The binder covers a patch of β-strands and adjoining loops on the elongation factor P-like protein of Photobacterium profundum, where exposed tyrosines, a methionine and a proline lie among acidic side chains. All structures and binding effects described here are predictions from a model, and none is an experimental finding.

Target sequence: MPKASEIKKFAAIEHNGKVFLVKDIKKLTPSGRAGASLYRMRLYDVATGSKTDESFKADEMITLADFRRHPVMFSYIDGEEYVFMDSEDYTPYNFNKDSIVEELLFITEDTQGLQVLTVDDLPVAIELPATVDMVISETDPSIKGASASARTKPAIMSTGLSVQVPEYIASGEKIKINTAEQKFMSRADSK

The starting design is a 63-residue minibinder with two helices: DKEREELKKEHIKLRKALFLFAKKATKEFDSDPKISASDREKFMARVRGMNKLFARIKRKLYQ

Computed backbone of the complex, before any changes:
Amino acid sequence: MPKASEIKKFAAIEHNGKVFLVKDIKKLTPSGRAGASLYRMRLYDVATGSKTDESFKADEMITLADFRRHPVMFSYIDGEEYVFMDSEDYTPYNFNKDSIVEELLFITEDTQGLQVLTVDDLPVAIELPATVDMVISETDPSIKGASASARTKPAIMSTGLSVQVPEYIASGEKIKINTAEQKFMSRADSK
Amino acid sequence: DKEREELKKEHIKLRKALFLFAKKATKEFDSDPKISASDREKFMARVRGMNKLFARIKRKLYQ
């Protein structure tokens, strides 16, 4: 049973008889007093979808729930449900589109490296790869001789994702995007 | 036994085939204005039923 200071993002924990997925952790260090550091965790209730913030003392013992990662690929849409399939055994994992709005900005039929997180065999989250390659649907025309410029312009992906790109980038180009920072990294190879 | 392992492999092949078919069919239905919402829903209901059947089979094969 780990201490709160040992909990990592995407751990599953049991708290107050409920199972939560840890979406974010921030260490809070009190000044001046003999109090221990606090760990503020943003918790996602896997049964209800509700989000709550809880603070734990660094040495507070935390009960883990069983969670697993499954490599998946996007398959199809069924109404408002996005269906992903396990890459090894083709188990379907369904997510309501409203539960994965931000993740869907990075997901196309070609996206590689997706994982579904499960707690007790229930799908609870999509984990994006560190980078994705996406094709620009719309951006301003490229400017010849702009390669030395530090200026950027918005580029819109088919998913509605907007990222800033150098002015020499054109519509139809494939680019590599950092998913955590939501930033342009480089051109990607088209093949 | 060996026969059970072969059934596990065939089950995975069938599940993969269903997903690939459903993926292609939903693309065709979305692009064809002649396909009614009712017909699309009937197709999707069959896919959901097959997925439930495959989940039941998986539980029996992996006991």
């Amino acid at each position: 049973m780990p201490k709160a200071s040992e909990i990592k993002k995407f751990a599953a924990i049991e708290h107050n008889g409920k199972v939560f997925l840890v979406k974010d952790i921030k260490k809070l260090t009190p000044s001046g007093r003999a109090g221990a550091s606090l760990y503020r965790m943003r918790l996602y209730d896997v049964a209800t979808g509700s989000k709550t913030d809880e603070s734990f003392k660094a040495d507070e013992m935390i009960t883990l729930a069983d969670f697993r990662r499954h490599p998946v690929m996007f398959s199809y849409i069924d109404g408002e449900e996005y269906v992903f399939m396990d890459s090894e055994d083709y188990t379907p994992y369904n997510f309501n589109k409203d539960s994965i709005v931000e993740e869907l900005l990075f997901i196309t039929e070609d996206t590689q490296g997706l994982q579904v997180l499960t707690v007790d065999d229930l799908p609870v989250a999509i984990e994006l790869p560190a980078t994705v390659d996406m094709v620009i649907s719309e951006t301003d025309p490229s400017i010849k001789g702009a390669s030395a410029s530090a200026r950027t312009k918005p580029a819109i992906m088919s998913t509605g994702l907007s990222v800033q790109v150098p002015e020499y980038i054109a519509s139809g180009e494939k680019i590599k995007i950092n998913t955590a920072e939501q930033k342009f990294m480089s051109r990607a190879d088209s093949k | 036994d060996k026969e059970r392992e072969e059934l596990k492999k065939e089950h995975i092949k069938l599940r993969k085939a269903l997903f690939l078919f459903a993926k292609k069919a939903t693309k065709e239905f979305d692009s064809d204005p002649k396909i009614s919402a009712s017909d699309r829903e009937k197709f999707m209901a069959r896919v959901r039923g097959m997925n439930k059947l495959f989940a039941r089979i998986k539980r029996k094969l992996y006991q």

On the target, the strands contribute F74 through D78, V83, M85 and Y90 through P92, while D89 and E109 sit in loops. The binder's first helix sets I12, R15 and K16 against target Y90, spreads F19 across the middle of the patch, and brings A22 and T26 to target Y76. Its K27 forms a salt bridge with target E109. From the second helix, M44 and N51 also meet target Y76, while R48 and K58 pair with target D78 and D89, respectively. Each mutant is made from the best design so far and compared with it.

F19I/A22Y is predicted to impair binding. The binder's F19 touches target S75, Y76, V83, M85, Y90 and P92, and the smaller isoleucine no longer reaches V83 or P92. Y22 lies against target Y76, as the alanine does, and binder V47 gains contact with the same ring. Lost coverage at 19 or excess bulk at 22 could be responsible, but the pair does not separate them. The starting design stays.

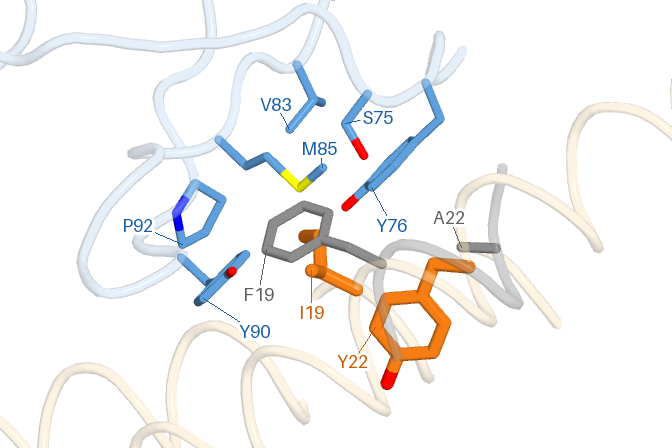
The F19I/A22Y swaps beside target Y76, M85 and Y90, with old side chains in gray, new ones in orange and target residues in blue. Each close-up shows one of several predicted models, with close polar atoms joined by dashes; the text follows the consensus of the predictions, so the two can differ.

With F19M/A22V, predicted affinity increases. The binder's M19 keeps target S75, M85 and Y90 but gives up Y76, V83 and P92, so wider coverage from this position is not the explanation. V22 offers target Y76 a little more nonpolar surface than alanine, and a flexible methionine may settle more easily than a rigid ring. Neither swap can take the credit alone, and both are carried forward.

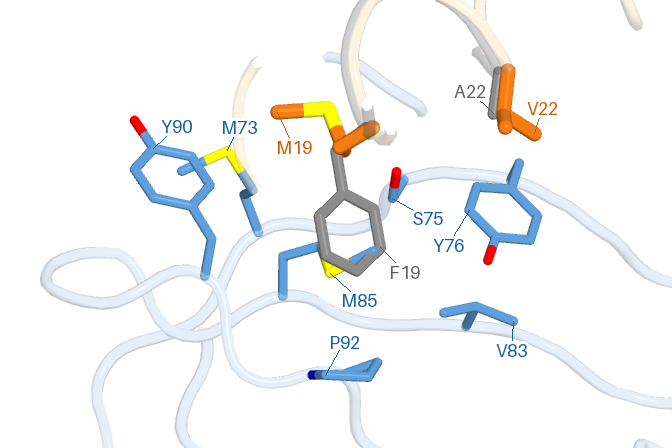
The F19M/A22V swaps with target residues including S75, Y76, M85 and Y90.

R48N makes the design much less likely to bind, by the model. The binder's salt bridge to target D78 becomes a hydrogen bond from a short, neutral amide. Binder R15 also loses its hydrogen bond to target T91, while gaining contact with D89. A polar partner for D78 appears to be a poor substitute for a charged one, and R48 is retained.

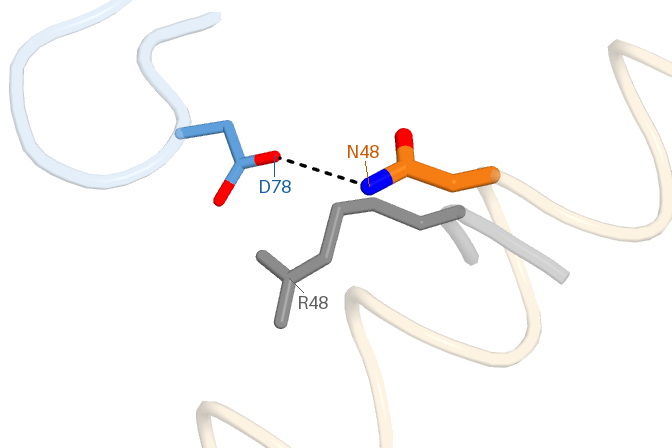
The R48N swap next to target D78.

T26M leaves predicted affinity about the same. The binder's threonine only grazes target Y76 in the best design so far, and methionine trades this for an equally marginal contact with target I77. The longer side chain seems to find no snug place to sit, and it is not adopted.

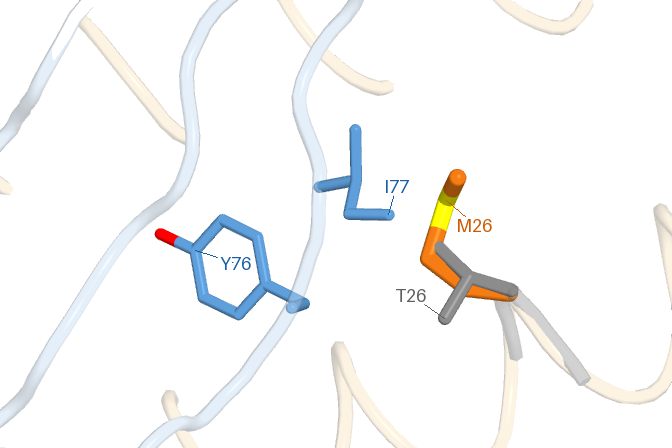
The T26M swap near target Y76 and I77.

For I12N/V22Y, the model predicts a decrease in affinity. The binder's I12 rests against target D89 and Y90, whereas the polar asparagine only brushes D89. Y22 stays on target Y76, which binder T26 and V47 now also contact, and binder M19 exchanges target S75 for P92. Tyrosine at 22 has again appeared in an unfavorable pair, suggesting that it is too bulky, although the loss of nonpolar contact at 12 could equally explain this result. Both swaps are dropped.

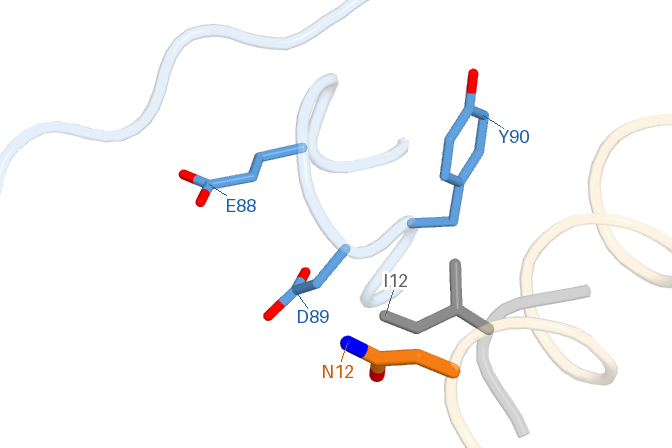
The I12N swap beside target E88, D89 and Y90.

R40Y/R48L is predicted to be damaging. The binder adopts a different pose, in which L48 lies against target Y76 and the salt bridge to D78 is gone. Y40 makes no lasting contact where the binder's R40 had skimmed target I77. Losing the charge pair plausibly frees the binder to shift, but with two swaps and a new pose the cause is uncertain. The pair is set aside.

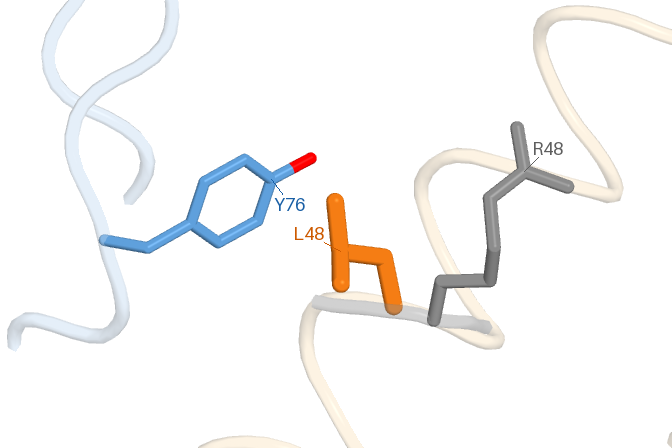
The R48L swap near target Y76, with the old binder laid onto the new pose.

R48M sharply lowers predicted affinity. Methionine has much of arginine's length but no charge, and it makes no persistent contact with the target. The salt bridge to target D78 disappears, as does the contact between binder M19 and target S75. Binder E41 is no longer close to D78 either, yet relief from that like-charge pairing does not compensate. Together with the asparagine result, this points to a need for positive charge at 48, so arginine stays.

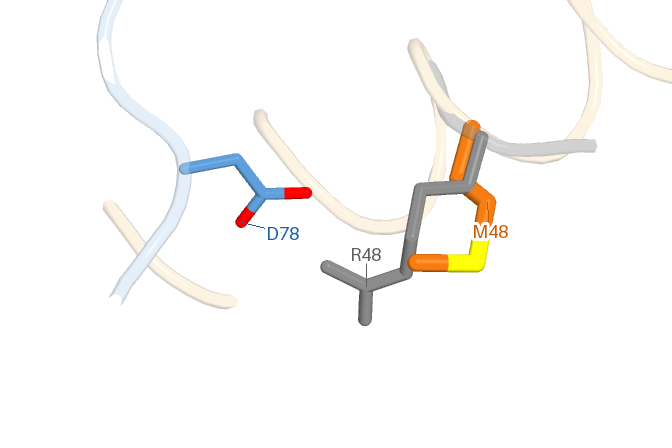
The R48M swap facing target D78.

R40K/V47Q is predicted to be tolerated, with no clear gain or loss. The binder's R40 and V47 have only glancing contacts, with target I77 and Y76 respectively, and their replacements make no consistent ones. Elsewhere, binder M19 moves from target S75 toward Y76 and P92, and binder I12 leaves Y90. Positions 40 and 47 appear peripheral, and the best design so far is unchanged.

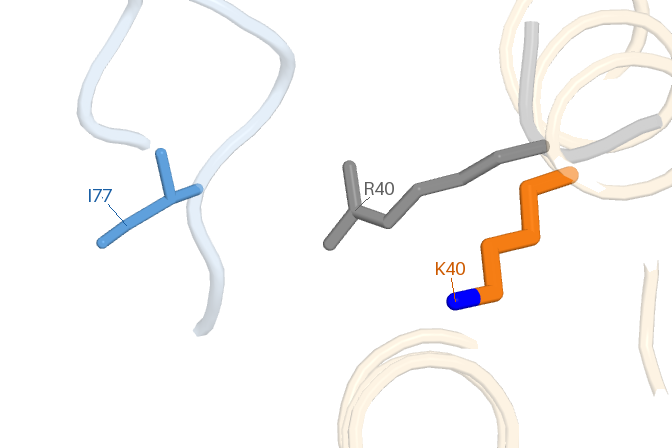
The R40K swap near target I77.

T26V is predicted to improve binding. Valine has nearly the shape of threonine, with a methyl in place of the hydroxyl, and it turns a faint touch on target Y76 into a firm contact. Binder M19 shifts from target S75 and Y90 to Y76 and P92, binder L20 reaches M85, and binder I12 leaves Y90. Since methionine at 26 brings no benefit, compact shape probably matters as well as nonpolar character. V26 is carried forward.

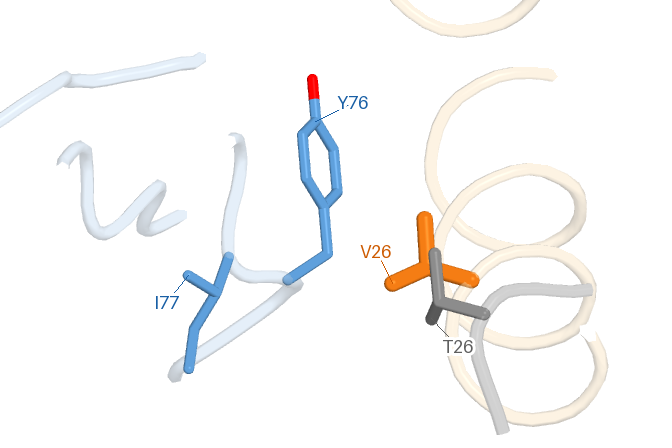
The T26V swap beside target Y76 and I77.

After R15H/V26F, the design is far less likely to bind, by the model. The binder's R15 lies along target Y90, T91 and P92 and hydrogen-bonds to T91, while the shorter histidine keeps only P92. F26 touches both Y76 and I77 on the target, but binder M19 loses P92 and binder L20 loses M85. The large ring may disturb the seating of the first helix, though the lost arginine contacts could suffice to explain the drop. Neither swap is kept.

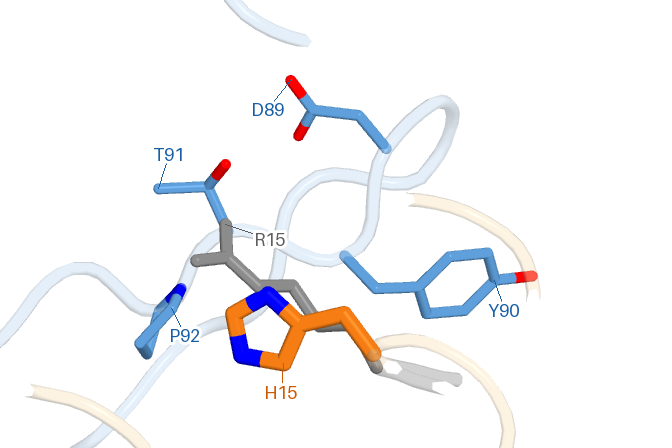
The R15H swap with target D89, Y90, T91 and P92.

Predicted affinity decreases with M19L. Leucine keeps target M85 and P92 and picks up Y90, but it loses Y76. Binder R15 draws away from T91 and P92 and hydrogen-bonds to the backbone of target D89, while binder R40 loses a hydrogen bond to the backbone of target I77. Both residues at 19 are hydrophobic, so the difference is probably shape, with unbranched methionine fitting better among its neighbors. M19 remains.

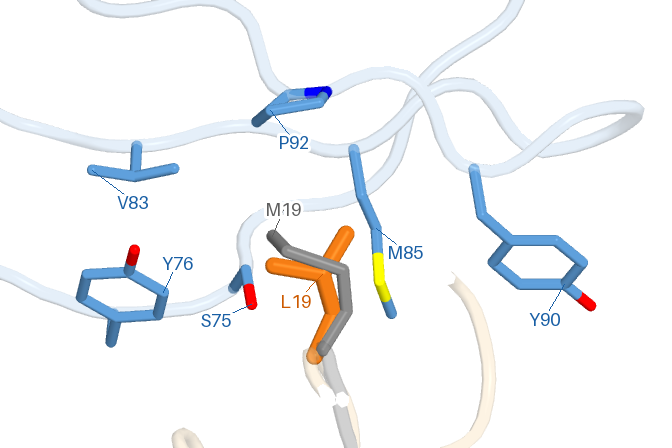
The M19L swap among target residues including Y76, M85, Y90 and P92.

K16Y/M44Y is predicted to impair binding severely. Locally, little seems amiss: the binder's Y16 still meets target Y90, and its Y44 keeps Y76 and D78 while adding a hydrogen bond to the I77 backbone. However, binder M19 loses target Y76 and P92, and binder L20 loses M85, as M19 and I12 move onto Y90. One or both rings may push the first helix out of place, at a cost the new bond does not repay. The pair is discarded.

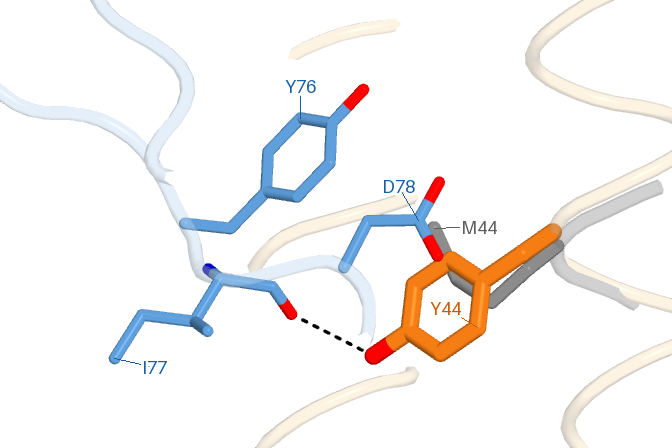
The M44Y swap against target Y76, I77 and D78.

K16R/K58I also brings a large fall in predicted affinity. The binder's R16 keeps the contact with target Y90 and adds a hydrogen bond to it. I58 has no stable contact, so the lysine's salt bridge to target D89 and hydrogen bond to T91 are both lost. Binder R15 gains a bond to the D89 backbone, but R15 and M19 leave target P92, and L20 leaves M85. Removal of K58 is the likelier cause, though it is not tested alone. Both lysines stay.

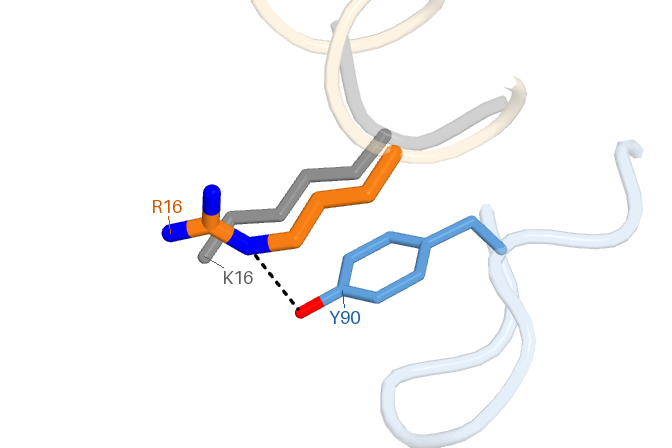
The K16R swap next to target Y90.

L14K/Y62W is predicted to be advantageous. Neither binder position makes sustained contact with the target before or after the swaps. Binder M19 regains target Y90, while binder R15 loses a contact with T91 and binder R40 loses its bond to the I77 backbone. These changes do not explain the gain, which may arise within the binder or from added positive charge near an acidic patch. Both swaps are carried forward.

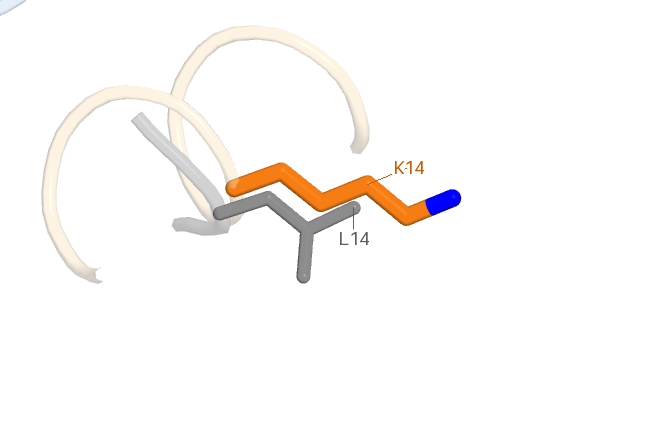
The L14K swap, with no target residue close enough to be drawn.

With E3K/A37P, predicted affinity is essentially unchanged. Both binder positions stay clear of the target. Binder L20 gains contact with target Y90, K27 settles against E109, and R40 recovers its bond to the I77 backbone, all without a net benefit. Extra positive charge away from the interface therefore does not seem to help automatically, and the swaps are not taken up.

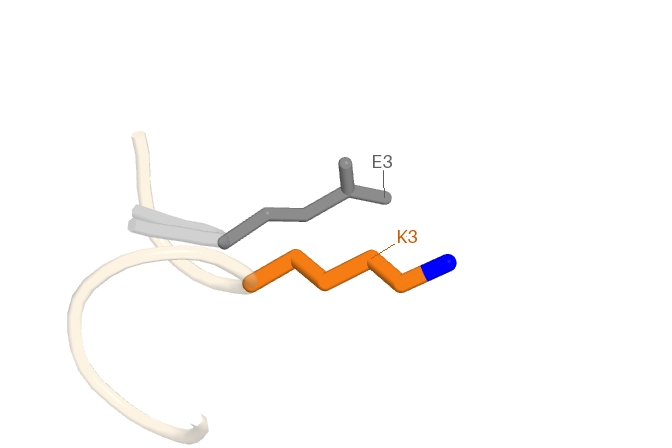
The E3K swap, with no target residue near enough to be shown.

K27L/R48K makes binding less likely, by the model. L27 loses the binder's salt bridge to target E109, while K48 preserves the one to D78. Binder K23 also loses a hydrogen bond to the backbone of target F74, and binder M19 leaves Y76. The penalty is smaller than with asparagine or methionine at 48, consistent with charge mattering there. It could come from the missing E109 pair, from lysine being a poorer partner than arginine, or from both. Neither swap is retained.

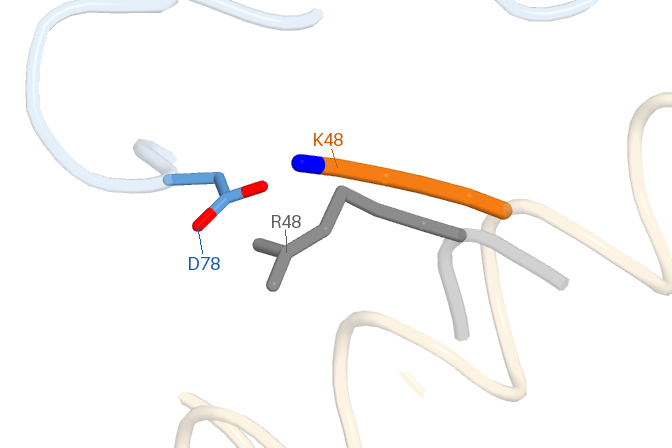
The R48K swap opposite target D78.

The best design overall carries L14K/F19M/A22V/T26V/Y62W. It is predicted to bind far better than the starting design, and the model is confident of its interface.

Final sequence: DKEREELKKEHIKKRKALMLFVKKAVKEFDSDPKISASDREKFMARVRGMNKLFARIKRKLWQ

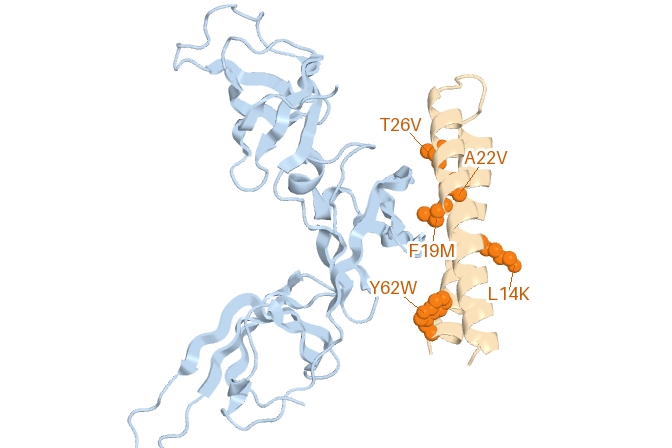
The whole final complex, with the target in pale blue, the binder in pale orange and the side chains that differ from the start as orange spheres.

For this target, the predictions favor modestly sized nonpolar side chains around Y76, with positive charges meeting the surrounding acids. Binder M19 spans target Y76, M85, Y90 and P92, and is preferred to leucine. Binder V22, V26 and M44 surround Y76, with N51 hydrogen-bonding to it, and valine at 26 is the one gain isolated by a single swap. The clearest charge requirement is at binder position 48, where arginine pairs with target D78. K58 against target D89 and T91, K27 against E109, and R15 along Y90 and P92 also look worth keeping, although that evidence comes from paired swaps, as does the unexplained benefit of K14 and W62.

The predictions argue against neutral residues at binder position 48 and, less firmly, against removing the other salt bridges or placing aromatic rings at 16, 22, 26 or 44. An added hydrogen bond is not enough to favor a mutant that also loses a charge pair or loosens the nonpolar center.